Side-chain swaps in a minibinder against an Actinomycetes guanylate cyclase domain-containing protein

Target sequence: MQLLNRFFAIVVEEVDRHYGLVNKFEGDASLAIFGAPNHLDQPEDQALACARTLAQRLAEEMRECQAGIGVASGQVVAGNVGSKERFEYTVIGEPVNEAARLCERAKSRPGKLLASAQTVEAASESERAHWTLGRHVKLRGHKQPTRLASPIEPATPRR

Starting binder sequence: EEVYKYKKRKYYILVNDLDASEEESKEFQKLVKEHEEEAQEYAKEVAKEGLSPEELAVIKLRYRNLLLLNQ

Computed backbone of the complex, before any changes:
């Protein structure tokens, strides 16, 4: 309980600092949105910078945990659905599934963070400098291959 | 009636699990649900001020997230 509570508090705090919105918690995962419903300038930069900072914080503050982070982008349908009384905001589309699959794959990577190349390519030059584009992979449930992007890790002292 | 609004939407962060036990995950989801119900009641009070359904959904989510941070 306290570990998960701390984990998701870190997520909420960083997402808020980057002007995103944590939309839902499902099982042991969370979903955050940047650029909607409110307009956000440079939403690619904010989402990617948030993810890099979050990965660093989790690696430093939650070392006993194996959390992955995935970032994707694309056109989705977002809005209120279902009962008017519940004020629910739902996001539907391939980018949501893509982000989830990137998150799963990222767990087996040293940096625990993957993004779609499409997201990184849409970002500013300063943000793109933090990323390396990789190979295309087929993600479960996707119709087309996704090109991966990985963060460039800060220099680590060598032994 | 279509309740969906199109927006070009980019940018998701999905943070995955800590390899928590099934019991810990279930207890956390119970806490989230309790916070969601409290945020729902708050949103109902704010709804009396004539806000849009989208605005109310954001207010509800932000309130729930604030409750989580204050645990």
């Amino acid at each position: 309980m306290q570990l998960l509570n701390r984990f998701f508090a870190i997520v909420v705090e960083e997402v808020d600092r980057h002007y995103g919105l944590v939309n839902k918690f499902e099982g042991d995962a969370s979903l955050a949105i940047f650029g909607a419903p409110n307009h956000l300038d440079q939403p690619e930069d904010q989402a990617l910078a948030c993810a890099r900072t979050l990965a660093q914080r989790l690696a430093e503050e939650m070392r006993e945990c194996q959390a992955g982070i995935g970032v994707a982008s694309g056109q989705v349908v977002a809005g209120n659905v279902g009962s008017k009384e519940r004020f629910e905001y739902t996001v539907i589309g391939e980018p949501v599934n893509e982000a989830a699959r990137l998150c799963e794959r990222a767990k087996s990577r040293p940096g625990k963070l993957l993004a779609s190349a499409q997201t990184v390519e849409a970002a500013s030059e300063s943000e793109r400098a933090h990323w390396t584009l990789g190979r295309h992979v087929k993600l479960r449930g996707h119709k087309q291959p996704t090109r991966l992007a990985s963060p460039i890790e800060p220099a680590t002292p060598r032994r | 009636e279509e309740v969906y609004k199109y927006k070009k939407r980019k940018y998701y962060i999905l943070v995955n699990d800590l390899d928590a036990s099934e019991e810990e995950s279930k207890e956390f989801q119970k806490l989230v649900k309790e916070h969601e119900e409290e945020a729902q009641e708050y949103a109902k009070e704010v709804a009396k001020e004539g806000l849009s359904p989208e605005e109310l959904a954001v207010i509800k989510l932000r309130y729930r997230n604030l409750l989580l941070l204050n645990q």

All structures and effects described here were predicted by computation at the binding interface, and none was measured.

1. The first variant made swaps K8E and D17S in the starting binder. Loop residue K8 had no lasting target contact, while D17, on the second strand, formed a backbone hydrogen bond with target D28. The pair was predicted to improve binding and became the parent sequence, the best design so far. E8 only grazed the target, but S17 lay against target A29 and hydrogen-bonded to G68 and K107, suggesting that the strand had slid by one residue. Removing an acid beside target D28 may have helped.

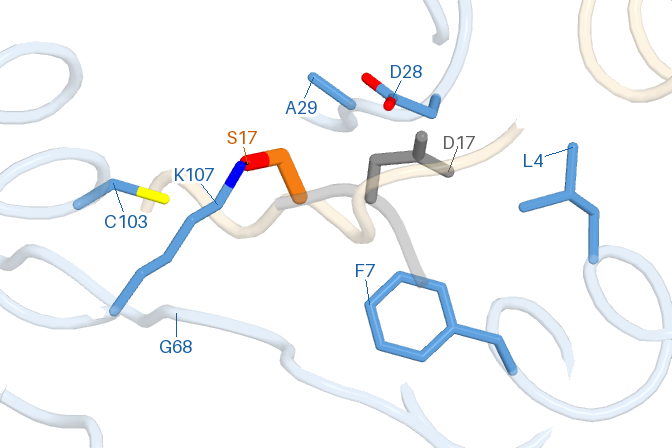
D17S near target D28, A29, G68 and K107, with the old side chain gray, the new one orange and target residues blue. These views use one predicted model apiece and draw its polar contacts as dashes; some don't hold up in repeat predictions, and the text doesn't count them.

2. K5R and L56I changed a first-strand residue paired with the backbone of target N80 and a second-helix residue resting on target F87. Predicted binding was essentially unchanged, and the parent sequence was kept. R5 had no consistent contact, while I56 still met F87, as expected of a similar hydrophobic side chain.

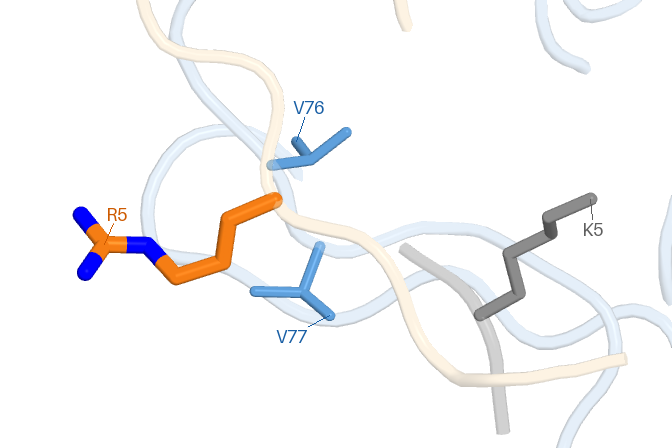
K5R near target V76 and V77, with the old binder superimposed on the new pose.

3. R64K and L68A altered two second-helix residues that lay on target F25, with R64 also hydrogen-bonding to the backbone of target V22 and N23. The variant was predicted to destabilize the complex greatly and was dropped. K64 held no stable contact, and A68 only brushed target A9 and V12. Lysine probably could not reproduce arginine's multiple hydrogen bonds, and alanine was likely too short to cover F25.

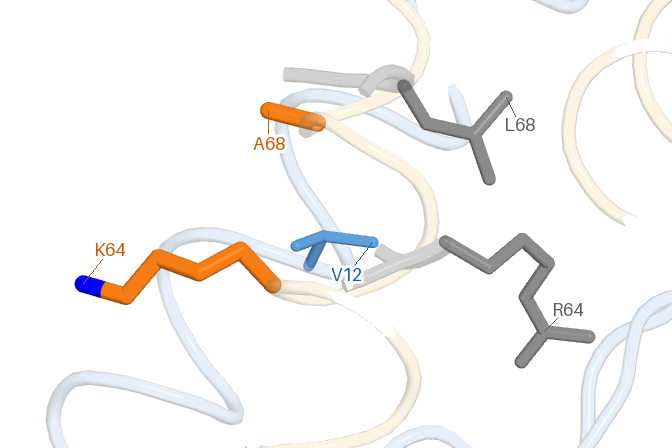
R64K and L68A near target V12, with the old binder superimposed on the new pose.

4. R64L, at the same position, was paired with Q40Y on the first helix, where Q40 touched target R86 and F87 and bonded to the E85 backbone. This was computed to be highly unfavorable and was discarded. Y40 stayed on R86 and F87, but L64 lost the arginine's contacts. Both replacements of R64 thus pointed to its backbone hydrogen bonds, although neither was tested alone.

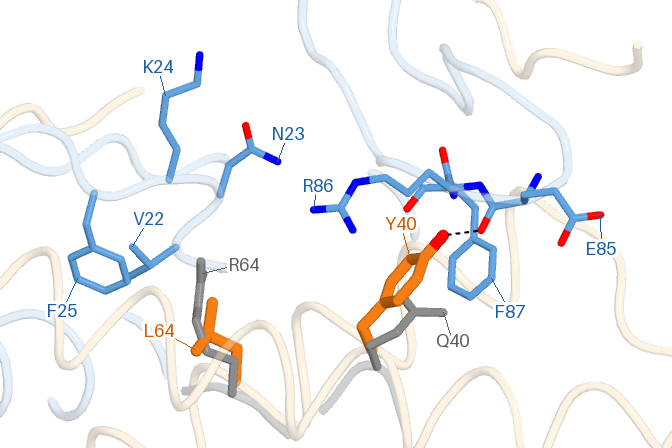
Q40Y and R64L with target V22, N23, F25 and E85 to F87.

5. Y4N, A57M and L61E replaced residues packed against target V81, F87 to Y89, and L21 and N23, respectively. Binding was predicted to be severely impaired, so the parent sequence stood. No reliable pose emerged. A charge beside target L21 or crowding at binder position 57 could have been responsible.

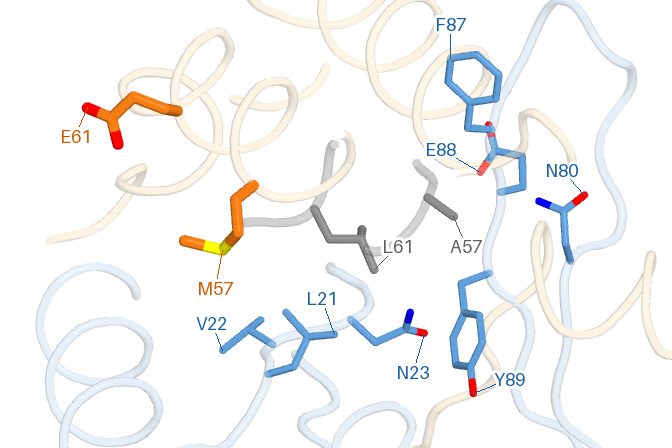
A57M and L61E near target L21, N23, F87 and Y89, with the variant superimposed on the earlier pose.

6. K7F, I13L and S25D came next. K7 paired with the backbone of target A78, S25 touched target G27, and I13 sat on the second strand among target L31, I33, P95, V96 and A99. The swaps were predicted to destabilize the complex sharply and were rejected. All three new residues made only glancing contacts. Leucine favors strands less than isoleucine does, and D25 lay near the like-charged target D28, so either may have contributed.

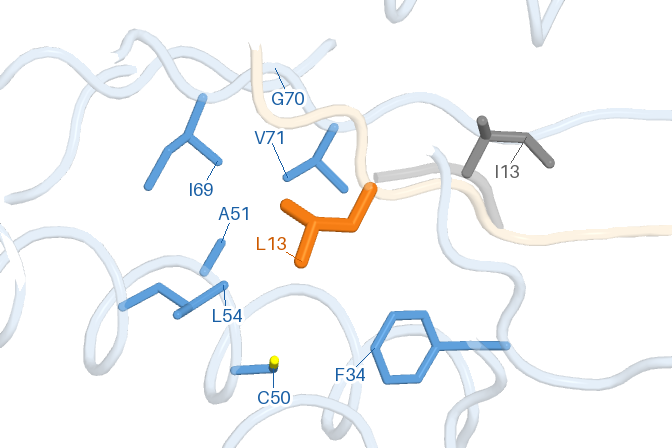
I13L with target F34, C50, A51 and I69 to V71.

7. K10N and S17R changed the second strand, where K10 contacted target G74 and Q75, and S17 contacted target A29, G68 and K107. The result was computed to be strongly unfavorable and was not kept. The binder could not be placed with confidence, possibly because a long, positive arginine fitted poorly beside target K107.

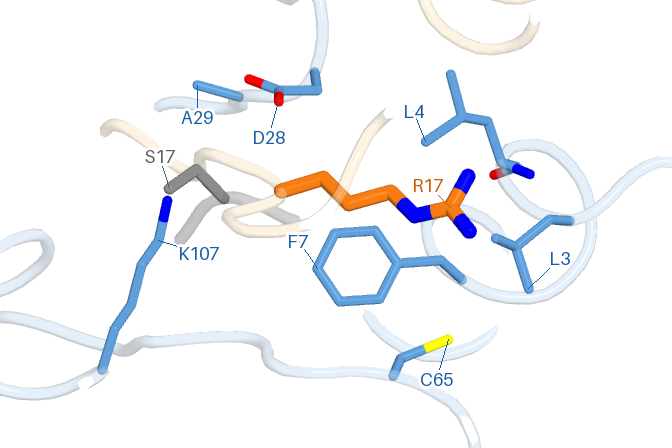
S17R near target D28, A29 and K107, with the variant superimposed on the earlier pose.

8. Y11E, F28W and L31H were combined. Y11 covered target I33, A36, V76, A78 and V91, F28 lay on target L4, N5, F8 and F25, and binder L31 skimmed target N5. The predicted stability of the complex hardly moved, leaving the parent sequence in place. E11 touched fewer residues but kept its hydrogen bonds to target G74 and Y89, and H31 remained peripheral. W28 preserved the phenylalanine's contacts, suggesting room for either aromatic ring.

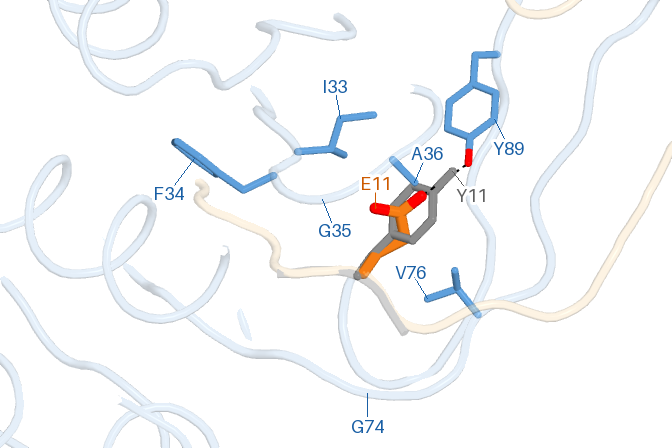
Y11E with target I33, A36, G74, V76 and Y89.

9. V3L and Y12V altered both strands. V3 paired with the backbone of target G82, while Y12 paired with target F34, lay against P43, E44, S73 and T119, and hydrogen-bonded to E44. The variant was predicted to stabilize the complex and became the new parent sequence. L3 made only faint contact. Binder V12 kept the backbone pairing, gave up T119 and the E44 hydrogen bond, and reached target A47. A compact, strand-favoring valine may have seated better there.

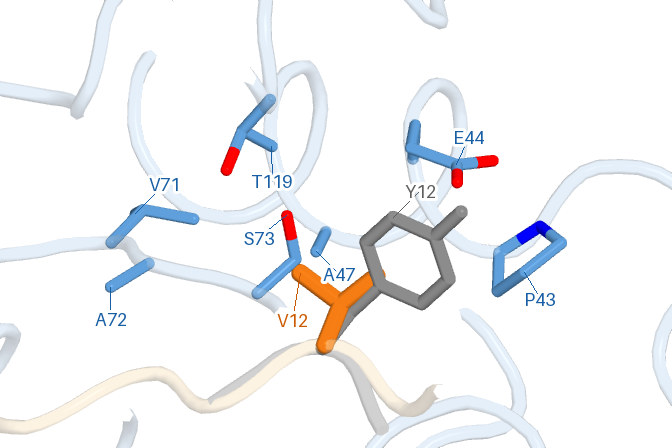
Y12V with target P43, E44, A47, S73 and T119.

10. V12F was tried with D19G and S25K. Binder V12 occupied the site by target P43 and A47, loop residue D19 paired with target Q66 and formed a salt bridge with K107, and S25 touched target G27. A large impairment of binding was predicted, and the swaps were abandoned. With no dependable pose, the cause was unclear, though glycine would have removed the salt bridge and loosened the loop.

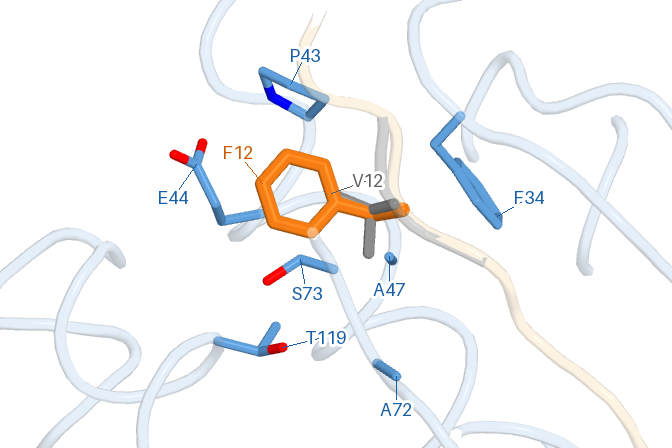
V12F with target F34, P43, E44 and A47.

11. V12F was next joined by V15Y and Q40N. V15 faced target A99, A100 and C103, and Q40 met target E85 to F87. This combination was computed to be unfavorable and was set aside. F12 traded target A47 for T119, Y15 spread onto target A29 and L31, and the shorter N40 lost the E85 hydrogen bond. The two larger rings may have crowded the strand.

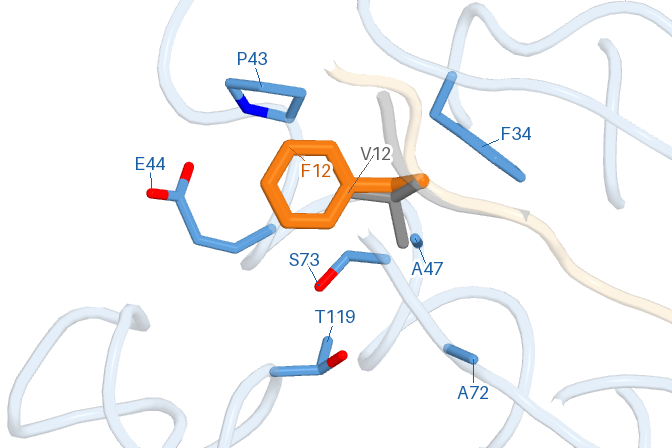
V12F with target P43, E44, A47 and T119.

12. I13F and K60Q accompanied V12F. I13 lay in the hydrophobic patch around target L31 and V96, while K60 touched target F87 and formed a salt bridge with E88, near the like-charged R86. The variant was predicted to impair binding and was not retained. F12 again missed target A47, F13 exchanged target A99 for V91, and Q60 bonded to the F87 backbone. Adjacent bulky rings or the lost salt bridge could have explained the decline.

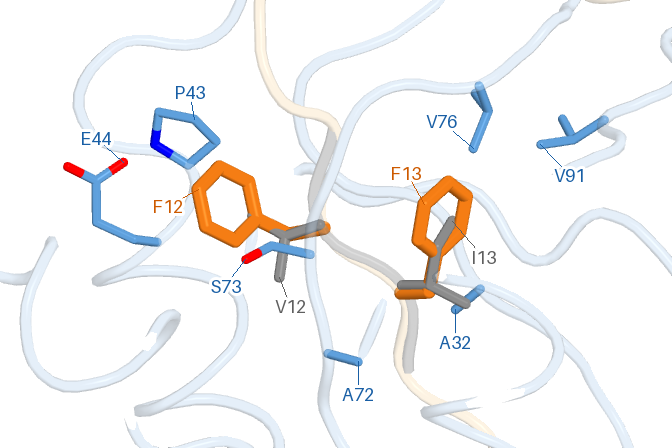
I13F and V12F with target P43, E44, V76 and V91.

13. V12F was then paired with N16L, at a strand position touching target F7, V11 and I69. The complex was predicted to be destabilized, and the parent sequence remained. L16 exchanged target F7 for L54, and binder L18 lost contact with target F8 and D28. F12 once more missed A47, suggesting that valine suited this site better.

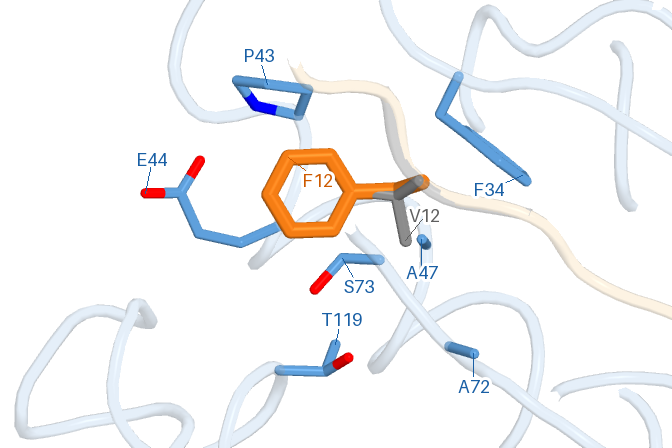
V12F with target F34, P43, A47 and S73.

14. K7R, K10N and E27L changed residues that paired with target A78, touched G74 and grazed M1, respectively. Their computed effect was neutral, and they were not adopted. R7 kept its backbone bond, N10 added hydrogen bonds to target E44 and G74, and L27 had no regular contact. Tolerance of K10N here cast suspicion on S17R in variant 7, although the parent sequence differed.

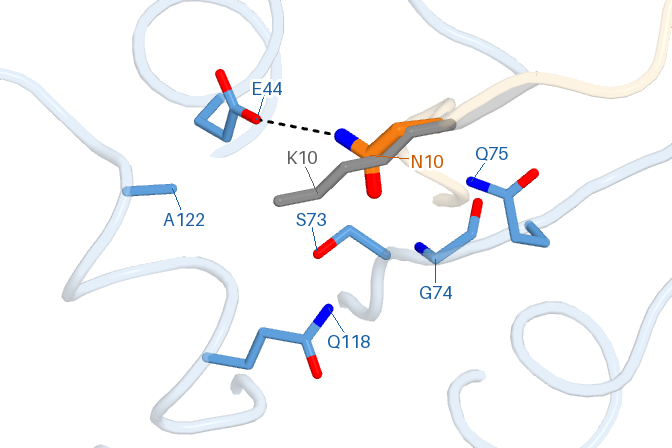
K10N with target E44, S73 and G74.

15. E24A and L61I altered helix residues resting on target L4 and on target L21, N23 and Y89, respectively. No appreciable change in binding was predicted, so the parent sequence stayed. A24 still touched L4, and I61 retained L21 and Y89, apparently preserving the hydrophobic contacts that mattered.

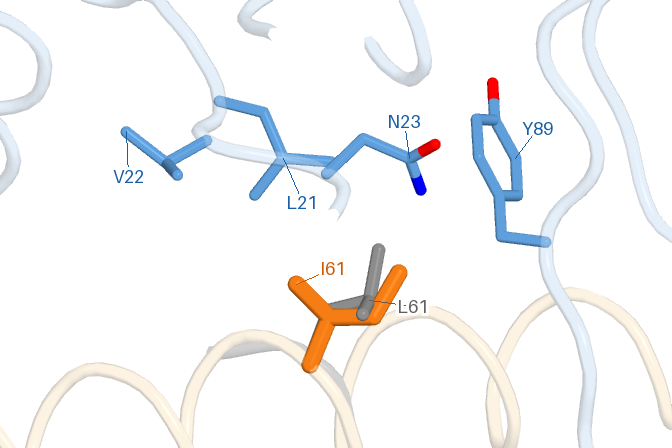
L61I with target L21, N23 and Y89.

16. L18M, E24D and A57L followed. Loop residue L18 nestled among target L4, F7, F8, D28, C65 and A67, E24 touched target L4, and A57 lay against target F87 to Y89. The swaps were predicted to impair binding markedly and were dropped. M18 lost F8, D24 moved to target M1, and L57 kept only Y89. Binder Q40 and A43 also stopped packing against F87, suggesting that extra bulk at position 57 had displaced that target loop.

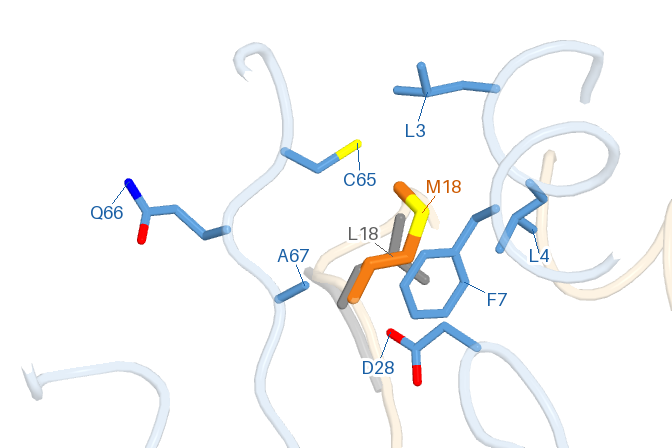
L18M with target L3, L4, F7, C65 and A67.

17. E24D reappeared with K10Y and E37D. K10 touched target G74, and E37, on the first helix, formed a salt bridge with target R86. The variant was computed to be about as favorable as the parent sequence, which was kept. Y10 hydrogen-bonded to target E44 and S73, while D24 made little contact and D37 lost the salt bridge. Gains and losses may have cancelled, and E24D seemed an unlikely main cause of the decline in variant 16.

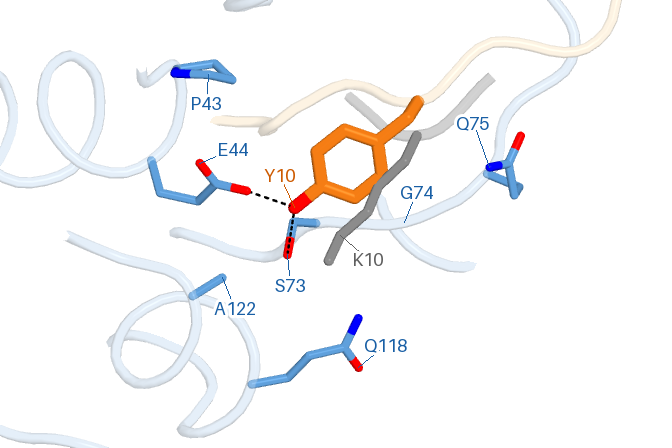
K10Y with target E44, S73 and G74.

18. E1Q, V12F and Q40N were combined. E1 had no persistent contact, binder V12 lay by target P43 and A47, and Q40 met target E85 to F87. The variant was predicted to improve binding and became the parent sequence. Q1 reached target V81, and N40 bonded to the E85 and F87 backbones. The second strand slid by one residue, back to its starting register (its alignment with the target strands), placing F12 among target L31, I33, V76, V91, P95 and V96. This hydrophobic site probably suited the ring better than its earlier one, though the contacts did not explain why the shift occurred here and not in variant 11.

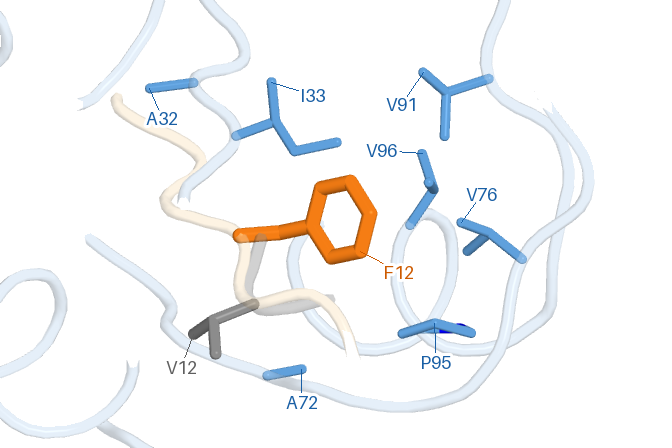
V12F with target I33, V76, V91, P95 and V96.

19. Y6L, V15Y and N16L were introduced. Y6 touched target A36 and A78 and hydrogen-bonded to V76 and Y89, V15 faced target F7, V11 and I69, and N16 lay by target A29 and G68. Substantial destabilization of the complex was predicted, and the variant was rejected. L6 kept only A78, and the strand slipped again, moving Y15 to target A99, A100 and C103 and L16 to target V11 and I69. Tyrosine may have been too large for the valine's site.

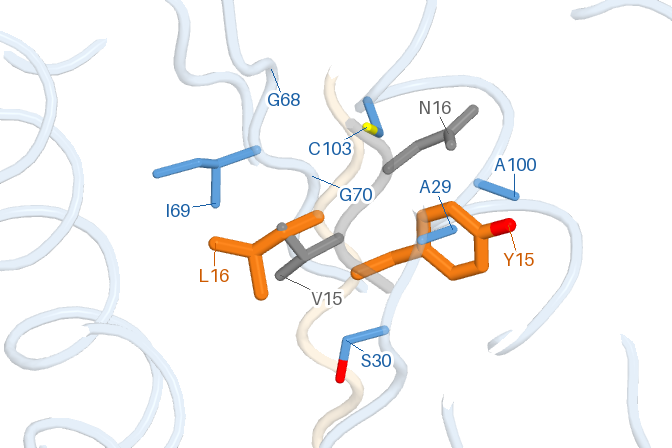
V15Y and N16L near target A29, I69, A100 and C103, with the old binder superimposed on the new pose.

Variant 18 was the best overall, with a confidently modelled interface and much better predicted binding than the start. Its net swaps were E1Q, V3L, K8E, Y12F, D17S and Q40N.

Final binder sequence: QELYKYKERKYFILVNSLDASEEESKEFQKLVKEHEEEANEYAKEVAKEGLSPEELAVIKLRYRNLLLLNQ

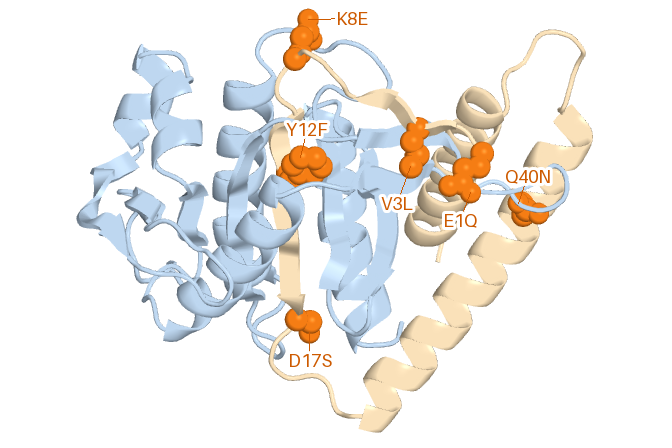
The final complex, with the target pale blue, the binder pale orange and side chains that differ from the start as orange spheres.

The predictions favored a binder strand, positions 10 to 17, paired by its backbone with target D28 to F34 on one side and G68 to G74 on the other. In the final register, the target accommodated an aromatic ring at binder position 12, near I33 and V96, and aliphatic side chains at 13 to 15. Outside this strand, the favored design had Y6 bonded to target Y89, an aromatic at 28 against target F8 and F25, small A57 beside target F87, a branched hydrophobe at 61 on target L21, R64 bonded to the target V22 and N23 backbone, and L68 on F25. Because swaps were always grouped, individual roles remained inferences. The predictions argued against replacing R64, enlarging position 57, placing tyrosine at 15 or leucine at 16, or introducing a charge at 61 or an arginine at 17, and they favored rechecking the strand's register after any swap.